Scientist: The target is a BON domain-containing protein from the Terrabacteria group: MNTRPSQQPPGHYELRIEGHLSEHWSTWFDGLTLTHADDGTTILRGPVTDQAQLHGLIARIRDLGATLLSVNVSDADS

The starting antibody Fv, numbered sequentially along each chain, is: VH: QITLKESGPTLVKPTQTLTLTCTVSGFSLDDIVLHWIRQPPGKALEWLGVIRPVFGNAYNAAFMSRLTITKDNSKNQVVLTMNNMDPVDTATYYCARFGSYNYDGYYWGQGTLVTVSS VL: DIQMTQSPSSLSASVGDRVTITCKASQDILFDLAWYQQKPGKAPKLLIYDASNRATGVPDRFSGSGYGTDFTFTISSLQPEDIATYFCQQFLRRPNTFGQGTKLEIK

Here is the predicted structure of the unmutated complex.
Amino acid sequence: MNTRPSQQPPGHYELRIEGHLSEHWSTWFDGLTLTHADDGTTILRGPVTDQAQLHGLIARIRDLGATLLSVNVSDADS
Amino acid sequence: QITLKESGPTLVKPTQTLTLTCTVSGFSLDDIVLHWIRQPPGKALEWLGVIRPVFGNAYNAAFMSRLTITKDNSKNQVVLTMNNMDPVDTATYYCARFGSYNYDGYYWGQGTLVTVSS
Amino acid sequence: DIQMTQSPSSLSASVGDRVTITCKASQDILFDLAWYQQKPGKAPKLLIYDASNRATGVPDRFSGSGYGTDFTFTISSLQPEDIATYFCQQFLRRPNTFGQGTKLEIK
């Protein structure tokens, strides 16, 4: 009965990418909040409802040629 | 429909500079994220670099001292320039695109074999 | 760099057999893994993207599974036209890296 690894939607996600991505890209990423960190990374943060949405977010990061540094499920804390 | 086609010389002498073009149709170069990848005969594929509009170009550290990727919007081409060619650089060179969202999937050019020899 | 360790390096099987190839990533790549078929002198042909999704026009006998670091590619009933080299790719992280391939032959 084993199915998926430990990271599964739904949940509140943080996607950290290398580089700066300005806030107007938020619409491109389903309205996730974009925070630019001092270390030169961008954190995309928000609710992810299912695997299809998660796959789509990762594909959009790939489409920009960005490097995904980490994916975490987090508590909502805005 | 996106298509990619590599073109350039098939034979290059050691120490010469290789220039390859990837002609792109069906997609705007202003937005393109395009990779260059090579395959030495009988060996695994090697990623060379990527041209990106948002984050700037990135290159494999093994090649970055002699590798440049540029674009020419007037000709709808992405250009690979690799200096100081050596026989170990003999490979089939591909341009490729790996986007699946909003860009309709993964695309590879047909590849072009470049032989480096005297 | 993320290393992609693919096994076996070569494989011989009969028409109709089930074939399984594995790919292991040295770091977590989630589901960002593609499987390709490559015939001599040809560009790679995408079969599976995002670990488990068949590309358009790819027969149902090809499938993939996995998440994280361990991935499996399966041909459920081998056909004569499936003679090729198969390899995986990750491009979640730079540099993009590829498995060294599995050469599949028909007995």

Every structure here, and every gain, loss or tie, is computed rather than measured.

What happens with heavy V33->Y and heavy F98->E?

Colleague: That variant scores far below the start, which remains the current lead. Heavy V33 rests against target L64, and heavy F98 grazes target R62. The variant has no reliably predicted pose, so I can't separate the effect of added bulk from that of added charge.

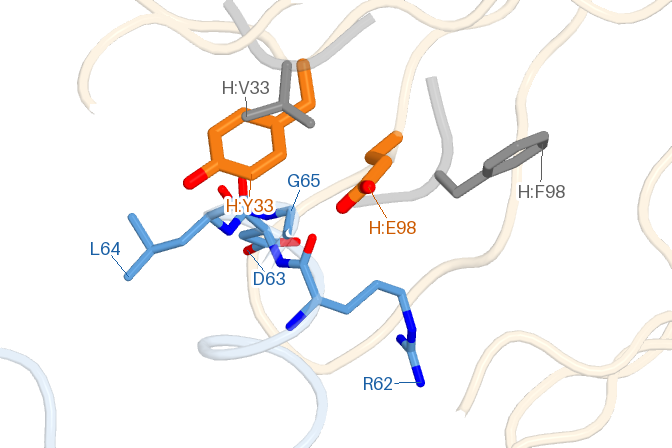
Heavy V33->Y and F98->E are overlaid on the earlier pose near target R62 to G65, with old side chains gray, new ones orange and target residues blue. These views use one predicted model apiece and draw its polar contacts as dashes; some don't hold up in repeat predictions, and the text doesn't count them.

Scientist: What about heavy R52->H?

Colleague: It also scores far below the start. The arginine hydrogen-bonds to the backbone of target G65, whereas the histidine variant cannot be placed with confidence. The shorter side chain may fail to reach that backbone.

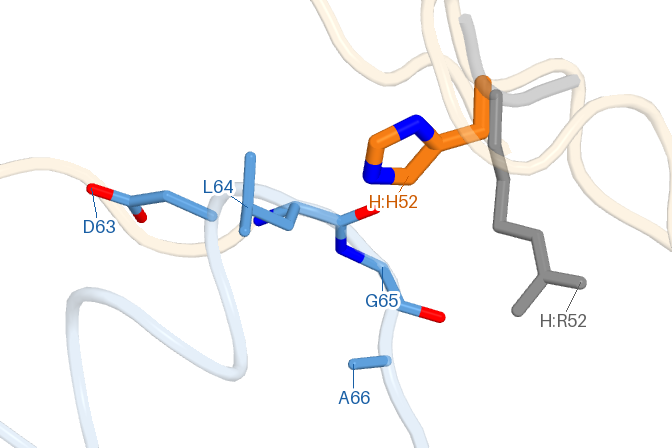
Heavy R52->H is overlaid on the earlier pose beside target D63 to A66.

Scientist: And heavy S100->G?

Colleague: This scores above the start and becomes the current lead. Both residues hydrogen-bond to target D63 through their backbone, so the serine hydroxyl seems dispensable. Heavy R97 gains a salt bridge to target D63, perhaps because glycine lets CDR-H3 settle differently.

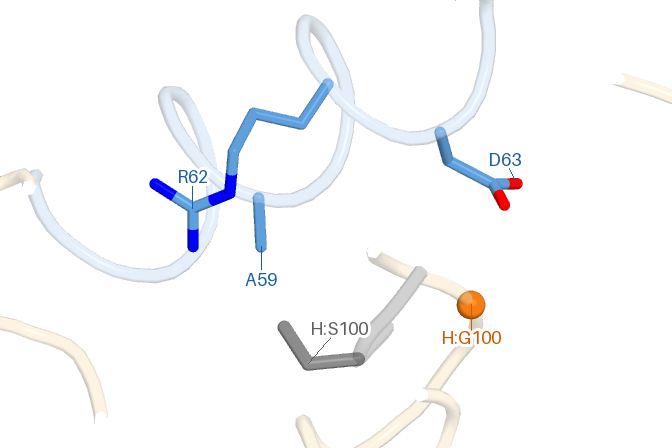
Heavy S100->G is shown with target A59, R62 and D63.

Scientist: How does heavy V54->D fare with heavy F55->L?

Colleague: The pair scores below the current lead and is dropped. In CDR-H2, the valine touches target W25, while the aspartate hydrogen-bonds to target S22 and W25. The leucine gains target H20 and L21 but gives up I17 and L64. Light F31 also loses target L54, and light D50 loses target H55. Those losses may outweigh the new bonds.

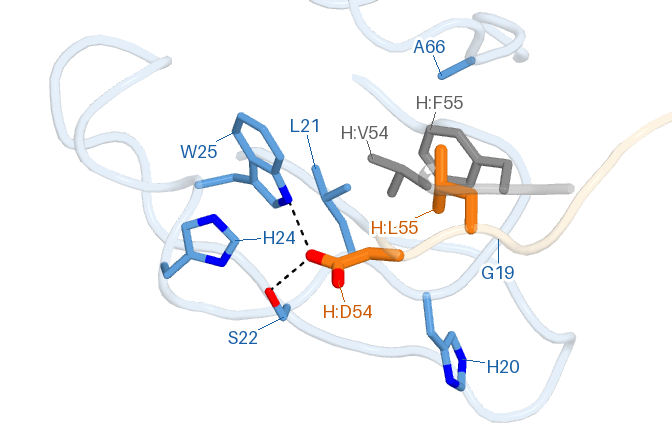
Heavy V54->D and F55->L are shown among target G19 to S22, H24, W25 and A66.

Scientist: Suppose heavy V54->D comes with heavy G100->I.

Colleague: That scores above the current lead, and both mutations carry forward. The aspartate again replaces a nonpolar contact with hydrogen bonds to target S22 and W25. Heavy position 100 trades its backbone bond to target D63 for contact with target W28. The pose shifts, bringing heavy D31 and P53 against target W25 and breaking the heavy R97 salt bridge. This comparison can't divide the credit between the mutations.

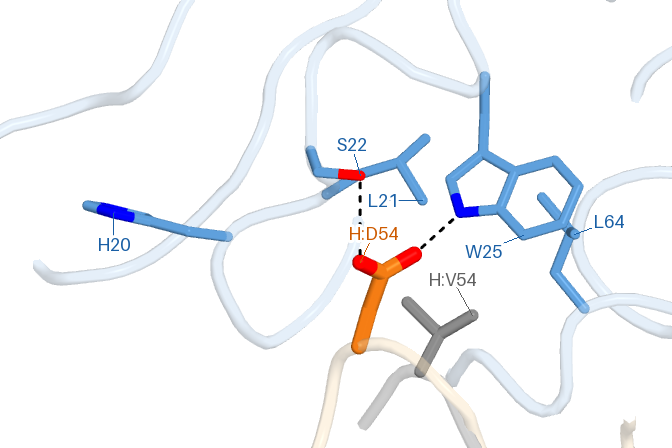
Heavy V54->D is shown with target H20, L21, S22, W25 and L64.

Scientist: What do heavy Y101->F, light D32->N and light D50->L do together?

Colleague: They score far below the current lead, with no dependable pose. In the lead, heavy Y101 touches target W28, and both light-chain aspartates form salt bridges with target R62. Removing the negative charges around that arginine is a likely cause, though the lost tyrosine hydroxyl could contribute.

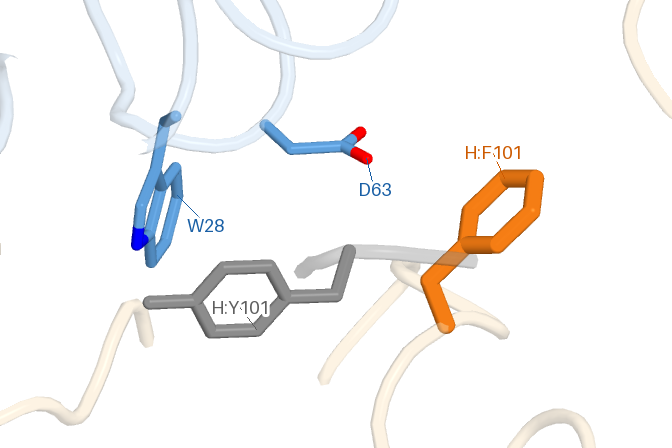
Heavy Y101->F is overlaid on the earlier pose near target W28 and D63.

Scientist: And heavy F55->L with light F91->L and light L92->I?

Colleague: Scoring above the current lead, this variant takes its place. Heavy L55 keeps the contacts with target G19, L21 and A66 and adds H20. Light L91 lies against target R62, as the phenylalanine does. Where light L92 only brushes target I58, the isoleucine meets target L68 and makes a backbone-to-backbone hydrogen bond with it. The salt bridge from heavy R97 to target D63 also returns. These side chains may fit the target's loops more closely.

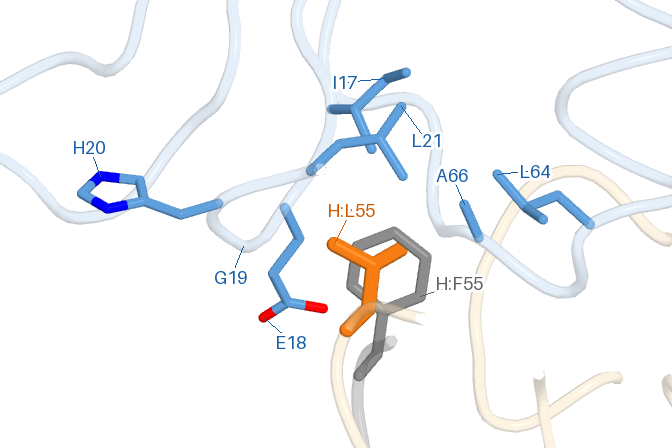
Heavy F55->L is shown with target I17 to L21, L64 and A66.

Scientist: What comes of heavy L55->V plus heavy R97->K?

Colleague: The result scores far below the current lead. Valine keeps target L21 but loses G19, H20 and A66. Lysine has no stable target contact to replace the salt bridge to D63. Each mutation preserves chemical character but shortens the side chain, so reach may matter at either site.

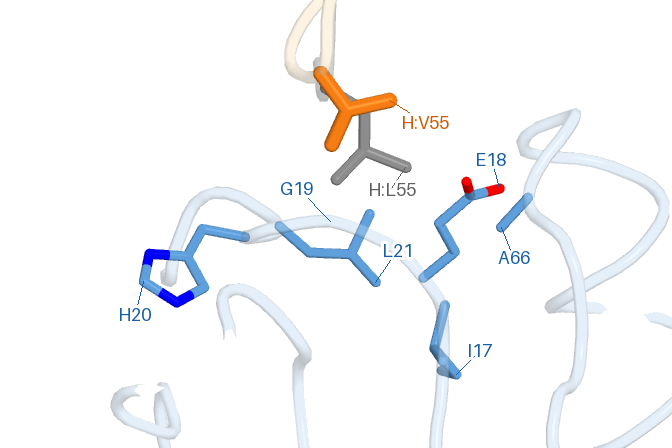
Heavy L55->V is shown beside target I17 to L21 and A66.

Scientist: How about light F31->S?

Colleague: It scores below the current lead. This CDR-L1 phenylalanine lies against target H55 and I58 on a helix, while serine only skims H55. A small polar group probably covers too little of that surface.

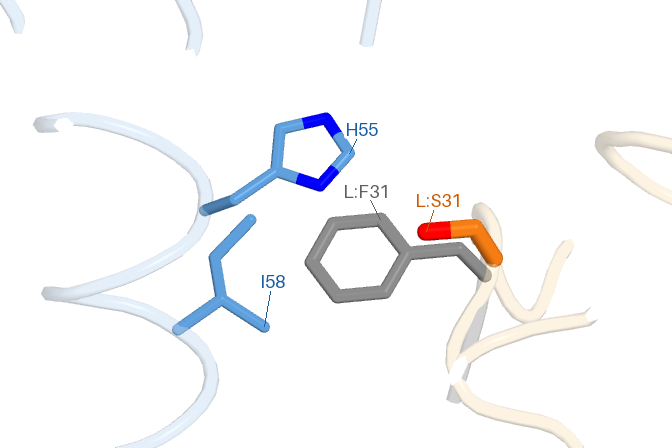
Light F31->S is shown with target H55 and I58.

Scientist: Where does heavy R52->K with light L91->Q land?

Colleague: Below the current lead. Lysine still bonds to the target G65 backbone, and glutamine still touches target R62, so the local contacts don't explain it. Heavy Y101 and N102 gain contacts, but the heavy R97 salt bridge and the light I92 backbone bond disappear, which may be the cost.

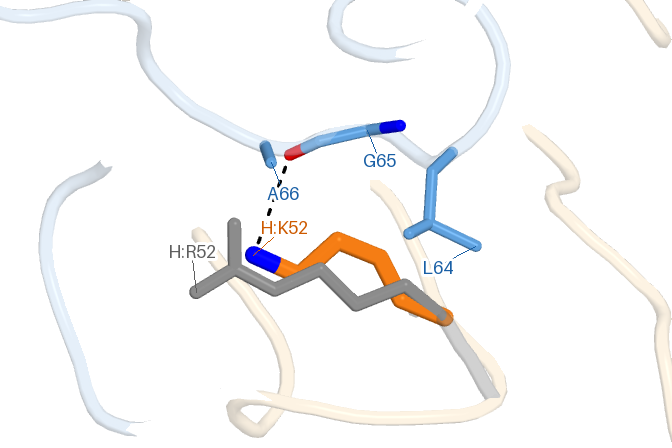
Heavy R52->K is shown with target L64, G65 and A66.

Scientist: And light F31->L with light R94->Y?

Colleague: They score about level with the current lead, which stays. Leucine holds target H55 but loses I58. The CDR-L3 arginine touches target G65 and bonds to A66 and T67, whereas tyrosine touches G65 and bonds to its backbone. The heavy R97 salt bridge and light I92 backbone bond vanish here too, so losing them doesn't always bring a drop.

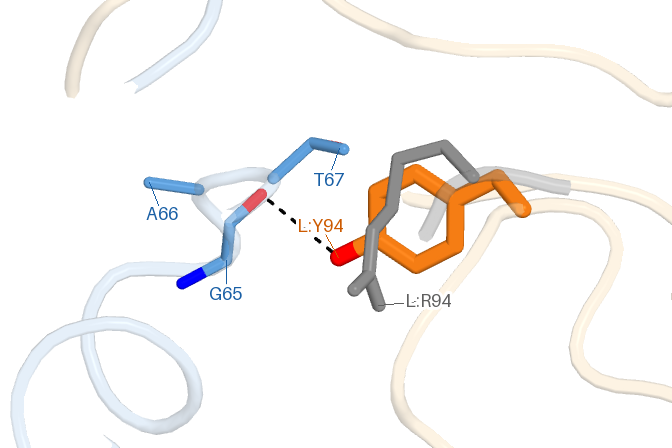
Light R94->Y is shown with target G65, A66 and T67.

Scientist: What does heavy Y106->D do?

Colleague: That mutation scores below the current lead. The CDR-H3 tyrosine rests against target R62, but aspartate finds no lasting contact despite its complementary charge. Presumably the broad ring reaches the arginine where a short acid cannot.

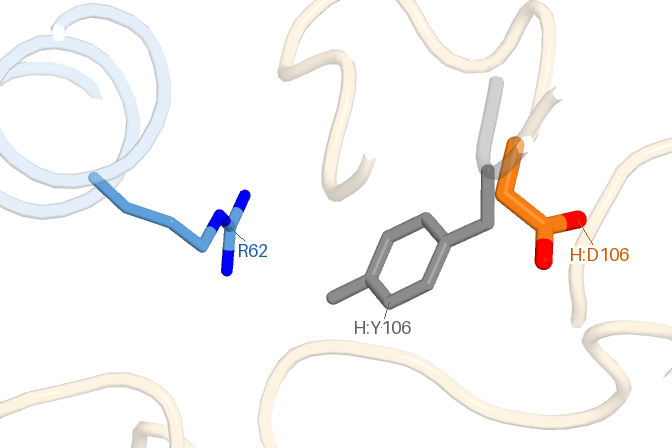
Heavy Y106->D is shown beside target R62.

Scientist: What if heavy D54->V restores the starting residue?

Colleague: The reversion scores below the current lead. Valine touches target L21, W25 and L64 but lacks the aspartate's hydrogen bonds to target W25 and to the side chain and backbone of S22. As a lone mutation, it suggests that this site prefers a hydrogen-bond acceptor.

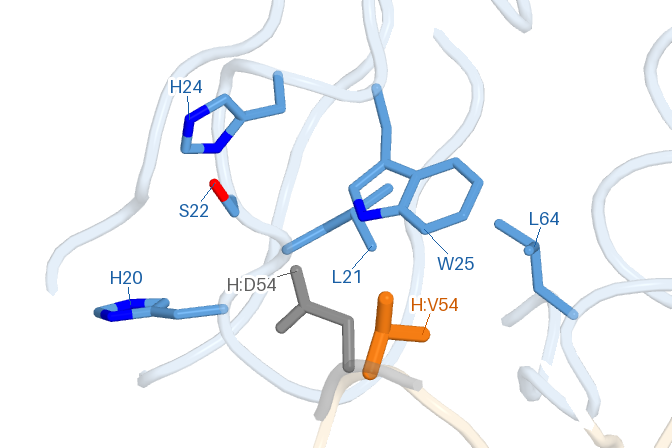
Heavy D54->V is shown with target H20 to S22, H24, W25 and L64.

Scientist: And the reversion heavy L55->F?

Colleague: It too scores below the current lead. Phenylalanine keeps the leucine's contacts and adds target I17, but heavy V33 and R97 both lose target D63. The larger ring may nudge the rest of the interface. Leucine is favored in this background, even though it also appears in an earlier pair that scores lower.

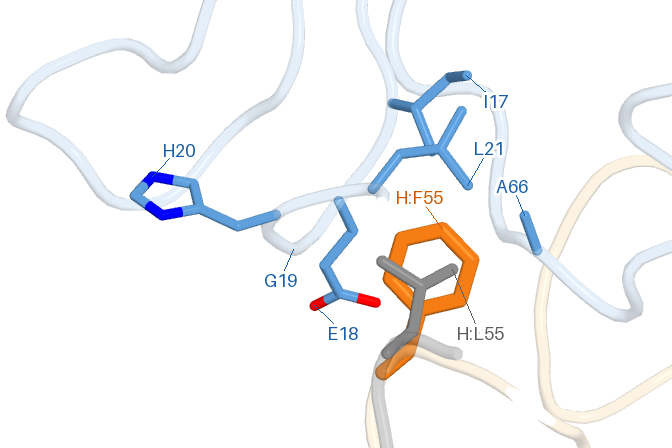
Heavy L55->F is shown with target I17 to L21 and A66.

Scientist: How do heavy D54->T, heavy Y106->A and light I92->F fare?

Colleague: Together they score far below the current lead, and their pose is uncertain. They alter the acid that bonds to target S22 and W25, remove the ring against target R62, and add bulk beside target L68. Any of these could be responsible.

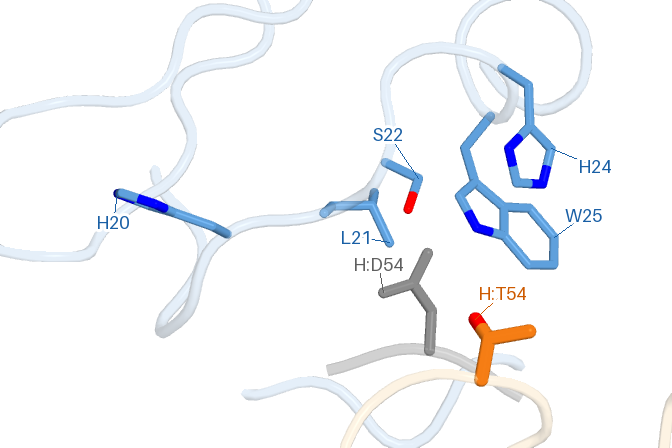
Heavy D54->T is overlaid on the earlier pose near target H20 to S22, H24 and W25.

Scientist: What about heavy Y106->Q with light L91->Y?

Colleague: This pair scores far below the current lead. Both of the lead's residues contact target R62, and the variant yields no trustworthy pose. Losing the heavy-chain ring, crowding from the new light-chain ring, or both could disturb that site.

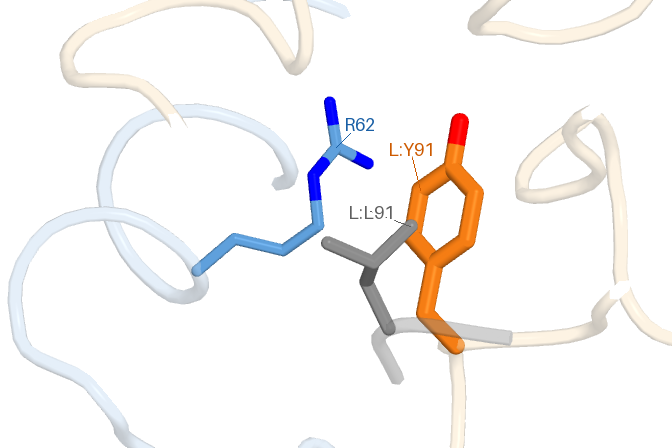
Light L91->Y is shown beside target R62.

Scientist: And heavy R52->Y?

Colleague: Tyrosine scores far below the current lead and, like histidine, leaves the placement unresolved. Arginine and lysine both bond to the target G65 backbone, so a long, flexible donor probably suits this spot better than a ring.

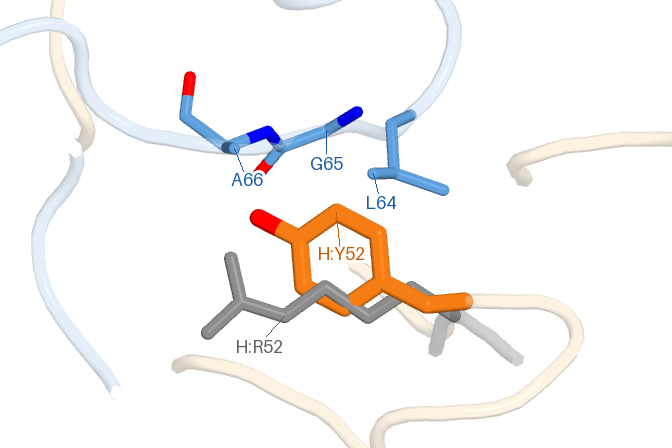
Heavy R52->Y is overlaid on the earlier pose near target L64, G65 and A66.

Scientist: What happens with heavy D54->I?

Colleague: It scores below the current lead. Isoleucine touches target L21, W25, L64 and A66 but forfeits the hydrogen bonds to S22 and W25. As with valine, wider nonpolar contact apparently doesn't make up for them.

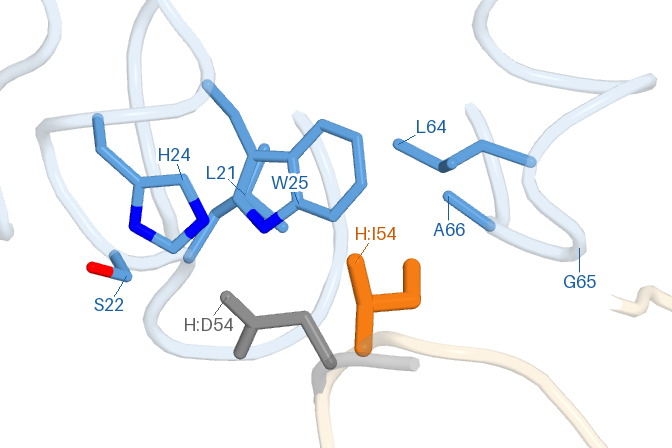
Heavy D54->I is shown with target L21, S22, H24, W25 and L64 to A66.

Scientist: Which design is best overall?

Colleague: The one carrying heavy V54->D, F55->L and S100->I, the last by way of glycine, with light F91->L and L92->I. It scores far above the start, and its interface is predicted with moderate confidence.

Its sequence is: VH: QITLKESGPTLVKPTQTLTLTCTVSGFSLDDIVLHWIRQPPGKALEWLGVIRPDLGNAYNAAFMSRLTITKDNSKNQVVLTMNNMDPVDTATYYCARFGIYNYDGYYWGQGTLVTVSS VL: DIQMTQSPSSLSASVGDRVTITCKASQDILFDLAWYQQKPGKAPKLLIYDASNRATGVPDRFSGSGYGTDFTFTISSLQPEDIATYFCQQLIRRPNTFGQGTKLEIK

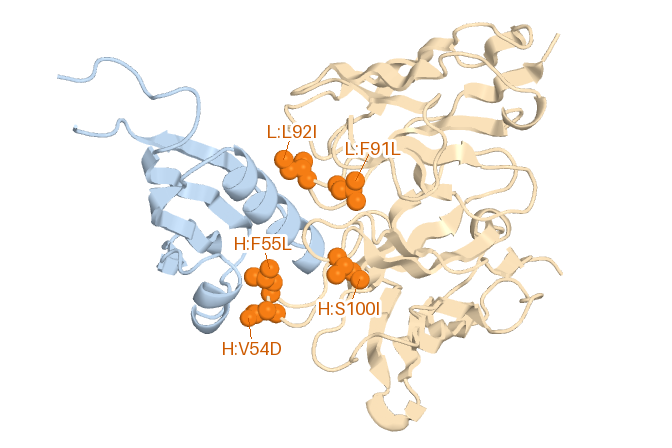
The whole final complex is shown with the target pale blue, the binder pale orange and side chains that differ from the start as orange spheres.

Scientist: So what does this target want from a binder?

Colleague: In CDR-H2, the predictions favor a long donor, heavy R52, for the target G65 backbone, and an acceptor, heavy D54, for target S22 and W25. At heavy 55 they favor leucine against target G19 to L21 and A66.

They also favor surrounding target R62 with the acids light D32 and D50, the ring of heavy Y106 and the nonpolar light L91. Light 31 suits a sizeable hydrophobic group against target H55. Heavy R97 pairs with target D63 and light I92 lies along target L68, though neither is mutated alone.

They disfavor rings at heavy 52, nonpolar residues at heavy 54, serine at light 31 and aspartate at heavy 106. On the less direct evidence of combined mutations, they also argue against neutralizing the light-chain acids or shortening heavy L55 and R97.